User: What chemical problem does this site on the N-terminal domain of bacterial DsbD, a thiol:disulfide interchange protein, pose for a binder?

Target: MKKTLFLIFYLLCGGYTKADQDISFMYLQDNEIKPADEVFVMSYSEDGDVLKVNWSIEDGYYLYFDSILIKENQKIVDFDVTDGMIIDHEDEFFGETKIIRNILEISSIEEIETNLIEIAYQGCSDRGFCYPVQNKNIR

Starting minibinder: MTERERLMAQLRHTYEQYVEAMEQIEEEMAAVAAEEPASEEEREKKRKKMKGLEKQMLQQPQFHLALSEQILEKIRKL

This is the structural model for those sequences.
Amino acid sequence: MKKTLFLIFYLLCGGYTKADQDISFMYLQDNEIKPADEVFVMSYSEDGDVLKVNWSIEDGYYLYFDSILIKENQKIVDFDVTDGMIIDHEDEFFGETKIIRNILEISSIEEIETNLIEIAYQGCSDRGFCYPVQNKNIR
Amino acid sequence: MTERERLMAQLRHTYEQYVEAMEQIEEEMAAVAAEEPASEEEREKKRKKMKGLEKQMLQQPQFHLALSEQILEKIRKL
């Protein structure tokens, strides 16, 4: 009842147009949102002391390349991209940026020496909404 | 762990992610605001970055609300 009255009150207040609302907010209100782990499926493996991390990305979603971090004891570890296509992109959230669709594999350049490894990444839906940064502790 | 306990943990995790997201957006907005562009191209890039961060700031509460209500609905149906 209150949500319905709020929407009616919002419309009756005037001064607002549909152009002032992001279509993504309307989608979030009307549709079921899949959990991040369902659309950005991360896995990892170790080959000796080198860490490999893989993502399987559901169609209709993408990751921001610059959001991807490997942290060892909260310090950033450099990595190489060993699989996946990095695509130039521009959107209303980050401007000019690079994204990945479908799959990504990265491999740490330096050896991983400790058990405190965290992987960070952020992705969005083509429907115009973004998940918060995902932080995964591994090992 | 019971299904209820699992869903409650998921709900707490979602809230923690939301708080972290809002903090990260605020920090990035401060960093972008402090940029001193030296060209019109850099000024336009700064403007686009700030607009994008403002959009994220508006979206994250709605995303959190939608996801939280989905989890609460699952808990209610137990």
């Amino acid at each position: 009842m209150k949500k319905t009255l709020f929407l009616i009150f919002y419309l009756l207040c005037g001064g607002y147009t549909k152009a002032d609302q992001d279509i993504s907010f309307m989608y979030l209100q009307d549709n079921e949102i899949k959990p991040a782990d369902e659309v950005f499926v991360m896995s990892y493996s170790e080959d000796g002391d080198v860490l490999k991390v893989n993502w399987s990305i559901e169609d209709g979603y993408y990751l921001y390349f610059d959001s991807i971090l490997i942290k060892e004891n909260q310090k950033i570890v450099d990595f190489d991209v060993t699989d996946g296509m990095i695509i130039d992109h521009e959107d209303e959230f980050f401007g000019e940026t690079k994204i990945i669709r479908n799959i990504l594999e990265i491999s740490s350049i330096e050896e991983i020496e400790t058990n405190l490894i965290e992987i960070a990444y952020q992705g969005c839906s083509d429907r115009g909404f973004c998940y918060p940064v995902q932080n995964k502790n591994i090992r | 762990m019971t299904e209820r306990e699992r869903l409650m943990a998921q709900l707490r995790h979602t809230y923690e992610q939301y708080v972290e997201a809002m903090e990260q957006i605020e920090e990035e907005m401060a960093a972008v605001a402090a940029e001193e562009p030296a060209s019109e191209e850099e000024r336009e890039k700064k403007r686009k970055k700030m607009k994008g961060l403002e959009k994220q700031m508006l979206q994250q509460p709605q995303f959190h609300l939608a996801l939280s209500e989905q989890i609460l609905e699952k808990i209610r149906k137990l």

Advisor: The site is mostly loops, mixing greasy side chains with acidic ones and with backbone groups that need hydrogen-bond partners once water is displaced. A helical binder has to accommodate all three. On the target, F93 and F94 follow the acidic E92, I33 follows E32, and another loop runs from F129 to P132. Every structure and binding outcome here comes from computation rather than experiment.

Each trial makes one mutation in the template, the best design so far, which carries on unchanged unless a variant beats it.

User: If Q59→N goes into the binder's second helix, is the complex more or less stable?

Advisor: Far less stable, by prediction. Q59 packs against target F25, F93 and F129 and hydrogen-bonds to S24 and the backbone of G128 and C130. With asparagine, no reliable pose emerges. The same amide, one carbon shorter, probably cannot reach those partners.

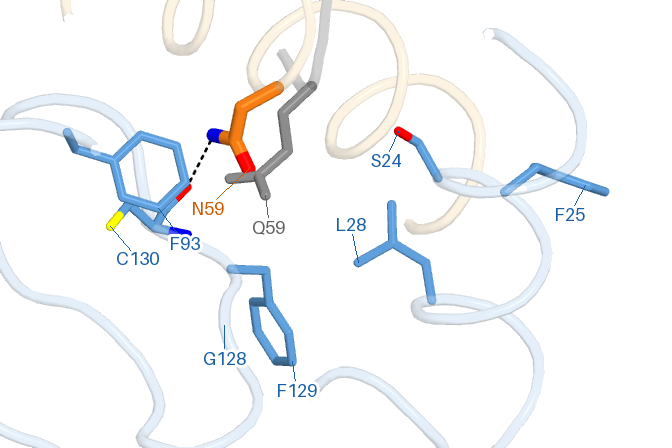
Q59→N near target S24, F93 and C130, with the old side chain gray, the new one orange and target residues blue. These views use one predicted model apiece and draw its polar contacts as dashes; some don't hold up in repeat predictions, and the text doesn't count them.

User: Does E20→S, in the first helix, cost us any binding?

Advisor: No, predicted binding holds. E20 hydrogen-bonds to target N135, while serine makes no lasting contact, so that bond appears dispensable.

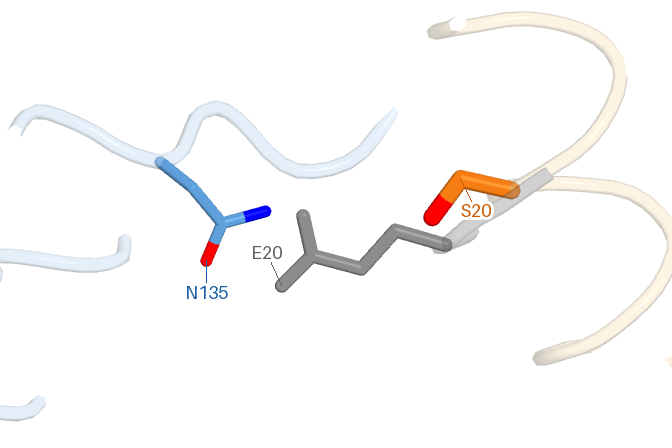
E20→S beside target N135.

User: What's the binding outcome of F63→Y, in the second helix?

Advisor: No meaningful shift is predicted. Both rings lie against target I33, F129, Y131 and P132, though tyrosine gives up L28. Elsewhere, binder Q56 trades its hydrogen bond to the target's F93 backbone for one to Q122. The patch seems to accept either ring.

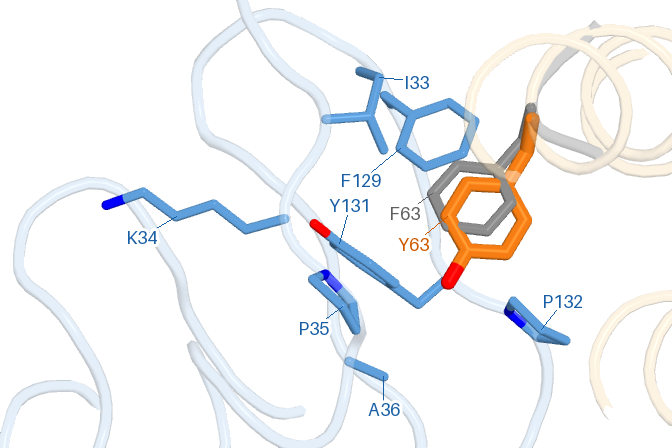
F63→Y among target I33, F129, Y131 and P132.

User: With A66→E, a turn further along, is the complex more or less stable?

Advisor: Much less stable in the prediction. A66 rests on target L28, and the glutamate variant has no dependable pose. A larger, charged group plausibly fits badly against leucine, particularly with the target's acidic E32 nearby.

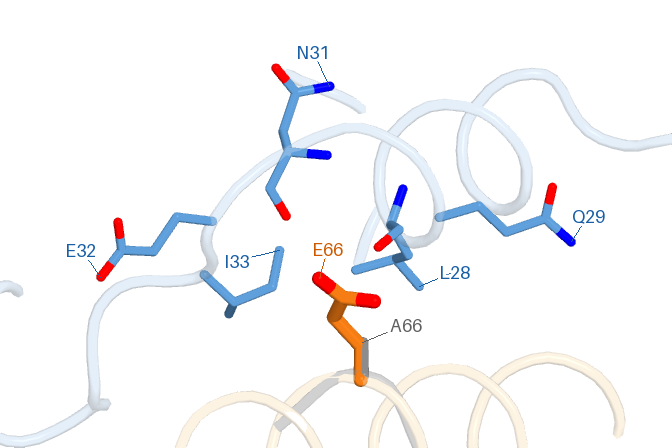
A66→E near target L28 and E32.

User: Is there a cost to L67→Y, next door?

Advisor: No, it brings a large predicted gain and becomes the template. Leucine only grazes target I33, whereas tyrosine packs against both I33 and P35. The longer, flat side chain likely covers hydrophobic surface that leucine leaves open. Binder Q60 also picks up target P132, while binder K48 loses its salt bridge to target E90.

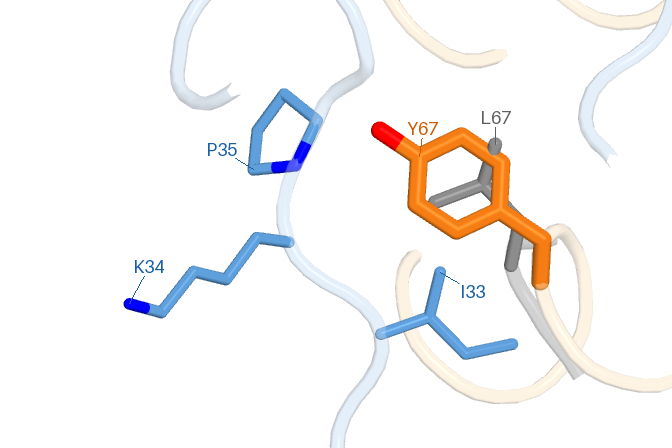
L67→Y beside target I33 and P35.

User: What's the outcome of Q56→F, in the second helix?

Advisor: A large reduction in predicted binding. Q56 packs on target F93 and F94 and hydrogen-bonds to the F93 backbone. Phenylalanine keeps the packing and adds C130, but cannot make that bond. Binder Q60 also loses its hold on target C130 and P132. Since F63→Y sheds the same Q56 bond harmlessly, this wider disturbance may matter more.

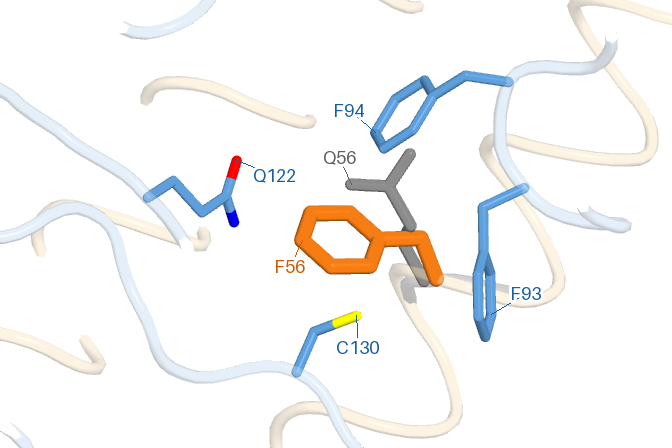
Q56→F near target F93, F94 and C130.

User: Would E20→P leave the complex more or less stable?

Advisor: Less stable, as modelled. The hydrogen bond to target N135 goes, and binder Q17 comes off target P132. Serine loses the N135 bond without penalty, so the likelier cause is proline distorting the first helix, having no backbone NH to sustain it.

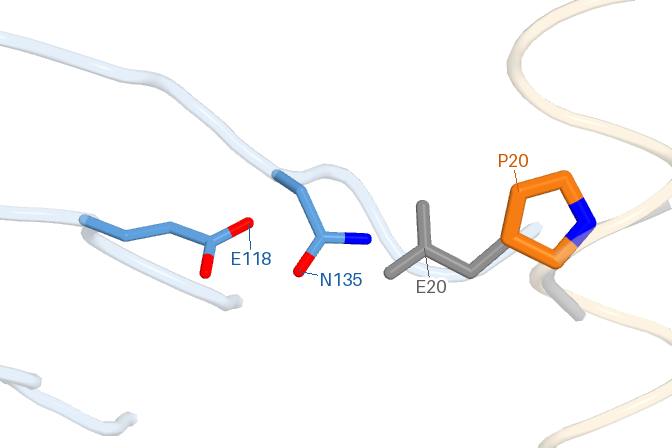
E20→P near target E118 and N135.

User: Does G52→N, in the second helix, cost us anything?

Advisor: No, it gains predicted binding, and joins Y67 in the template. Glycine hardly meets target E92 and F93. Asparagine packs against E92, F93 and F94 and hydrogen-bonds to the backbone of E92 and G95. A short amide seems well matched to this loop's available backbone.

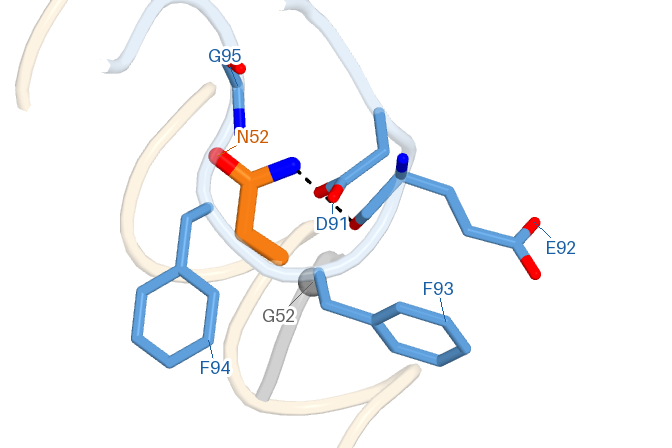
G52→N against the target loop from D91 to G95.

User: What happens to binding with Q60→E, in the same helix?

Advisor: A steep predicted reduction. Q60 hydrogen-bonds to the target's C130 backbone and packs on P132; with glutamate, the binder finds no convincing placement. The shape is nearly identical, so the likely trouble is exchanging a hydrogen-bond donor for a charge that is costly to bury.

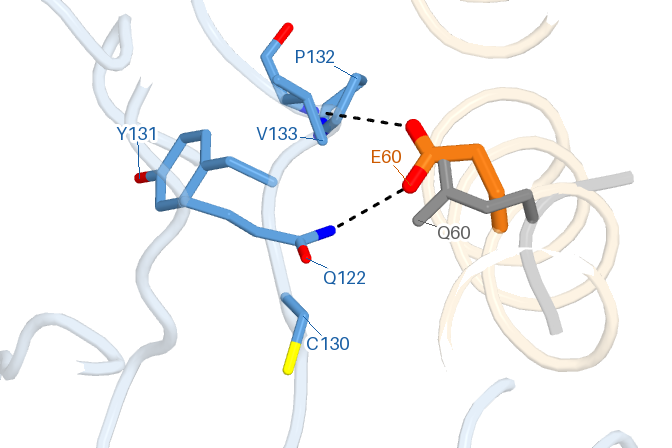
Q60→E near target C130 and P132.

User: If K74→Y goes in, near the end of that helix, is the complex more or less stable?

Advisor: Far less stable, computationally. K74 forms a salt bridge with target E32, and the tyrosine variant yields no trustworthy pose. The charge pairing may secure this end of the helix, although the ring's bulk could also be responsible.

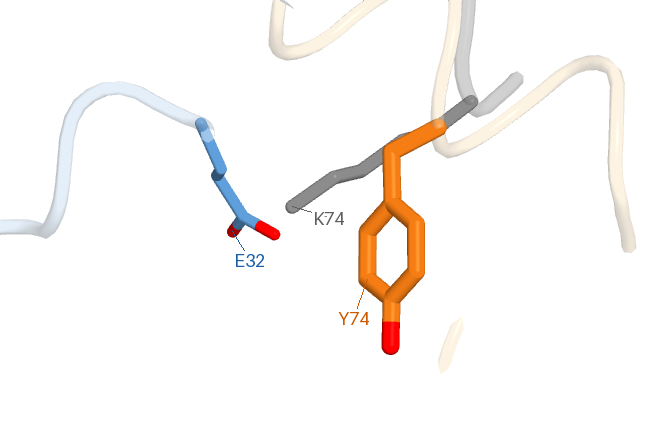
K74→Y beside target E32.

User: Do we pay anything for N52→R?

Advisor: Yes, much predicted binding is lost. Arginine touches only target F94, abandoning asparagine's backbone bonds to E92 and G95. The binder shifts, and its Q56 stops packing on target F93. Arginine is probably too long for a space that accepts glycine and favors asparagine.

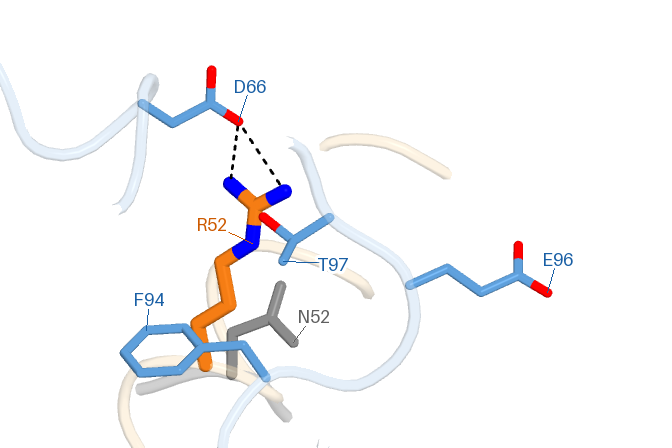
N52→R near target D66, F94 and E96.

User: What's the binding outcome of Q60→N?

Advisor: A large predicted reduction. Asparagine still touches target P132 but misses the C130 backbone. The pose moves, and binder Q17 and E20 lose their bonds to target Q134 and N135. A neutral amide alone is apparently insufficient; it also needs glutamine's reach.

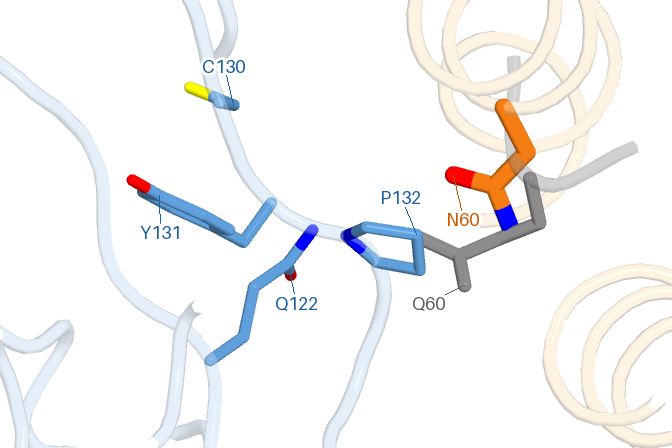
Q60→N near target Q122, C130 and P132.

User: Does F63→L make the complex more or less stable?

Advisor: Much less stable, the predictions say. Leucine retains target I33 and F129 but loses Y131 and P132, and the binder shifts. Given that tyrosine is tolerated, this patch seems to need a broad aromatic face to span it.

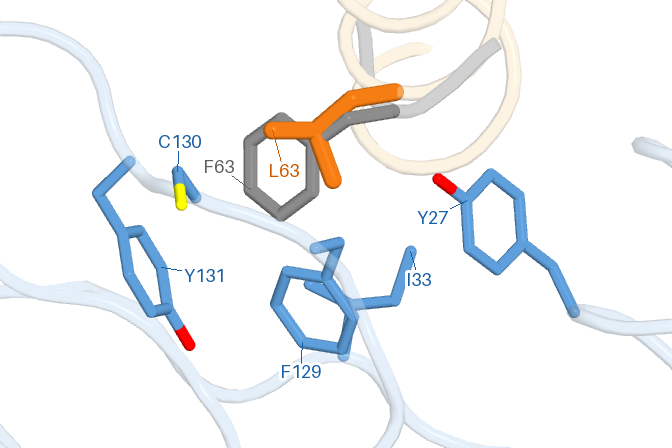
F63→L among target I33, F129 and Y131.

User: Does Y67→A cost us binding?

Advisor: Yes, the predicted loss is large. Y67 packs on target I33 in the current template, and alanine leaves no well-defined pose. Tyrosine beats both leucine and alanine, which suggests that reaching and covering this surface is what counts.

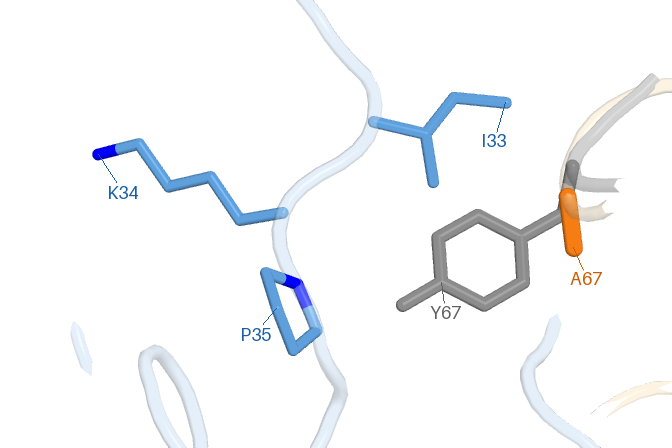
Y67→A beside target I33 and P35.

User: What comes of Q60→D?

Advisor: A sharp reduction in predicted binding. Aspartate keeps target P132 but loses the C130 backbone bond. The binder moves, pulling its Q17 away from target P132 and Q134. Aspartate plausibly combines asparagine's short reach with glutamate's unsuitable charge.

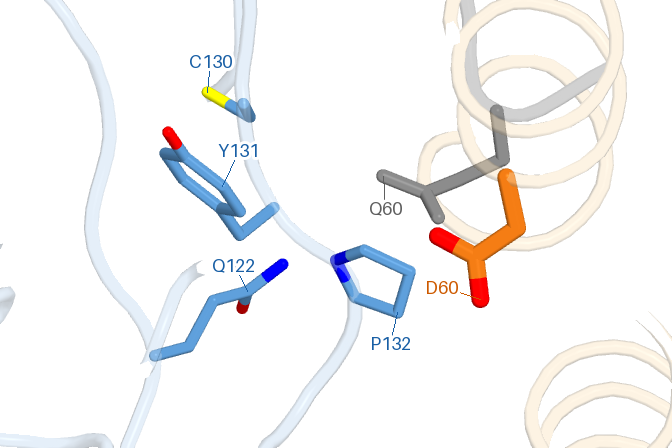
Q60→D near target C130, Y131 and P132.

User: With K55→Q in the second helix, is the complex more or less stable?

Advisor: About equally stable, as computed. Both side chains pack against target E92 and F93. The starting design's K55 salt bridges are already absent from this template, so the charge seems to matter little.

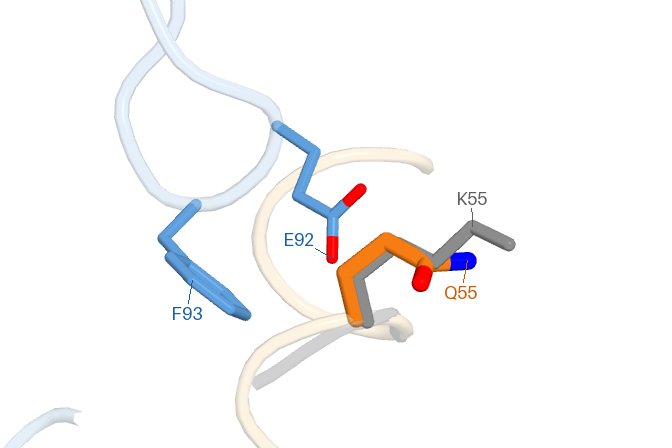
K55→Q beside target E92 and F93.

User: Is anything lost with L53→K, in the same helix?

Advisor: No, binding is expected to hold. Leucine just brushes target F93, and lysine just brushes F94. The position lies at the interface's edge, where water can probably still surround a charge.

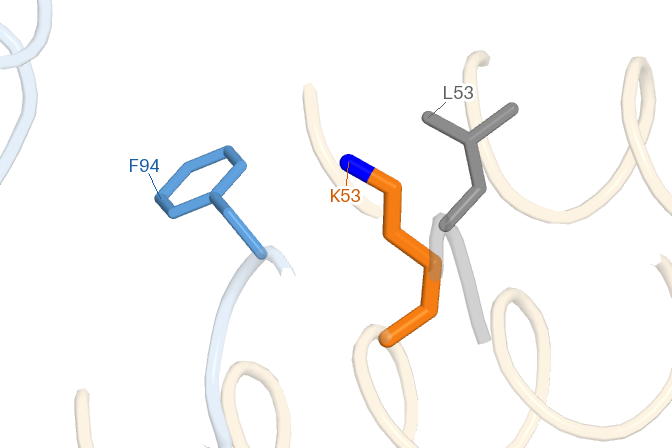
L53→K near target F94.

User: What's the binding outcome of Q60→K?

Advisor: A large predicted reduction. Q60's contacts with target C130 and P132 give way to no credible pose. Lysine has length and can donate hydrogen bonds, but it is charged. With glutamate, aspartate and asparagine also faring badly, the position appears to need both neutrality and glutamine's geometry.

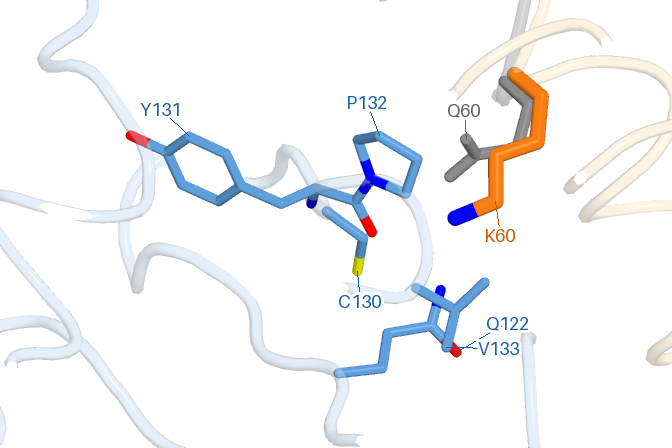
Q60→K near target C130, Y131 and P132.

User: Which design comes out best overall?

Advisor: The one carrying L67→Y and G52→N. Its predicted binding is far better than the start's, and its interface is modelled with confidence.

Best design: MTERERLMAQLRHTYEQYVEAMEQIEEEMAAVAAEEPASEEEREKKRKKMKNLEKQMLQQPQFHLAYSEQILEKIRKL

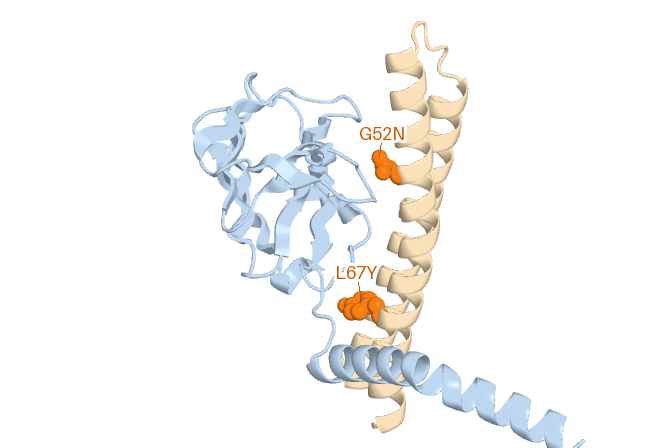
The whole final complex, with the target pale blue, the binder pale orange and the changed side chains, N52 and Y67, as orange spheres.

User: So what does this target want from a binder?

Advisor: The predictions favor a second helix that pairs aromatic packing with neutral amides bonded to the target's loop backbone. The amides are binder N52 and Q56 at the target's E92 to G95 loop, and Q59 and Q60 at its C130. The rings are phenylalanine or tyrosine at binder 63, spanning target I33, F129, Y131 and P132, and tyrosine at 67, against I33. Both gains come where the original residue scarcely reaches the target.

They also favor keeping alanine at binder 66 and lysine at 74, opposite target E32, though each rests on one substitution. Binder positions 20, 53 and 55 tolerate some polar replacements.

The changes to avoid in the binder are shorter side chains at 59 or 60, either charge at 60, glutamate at 66, arginine at 52, phenylalanine at 56, loss of the rings at 63 or 67, and proline at 20 in the first helix.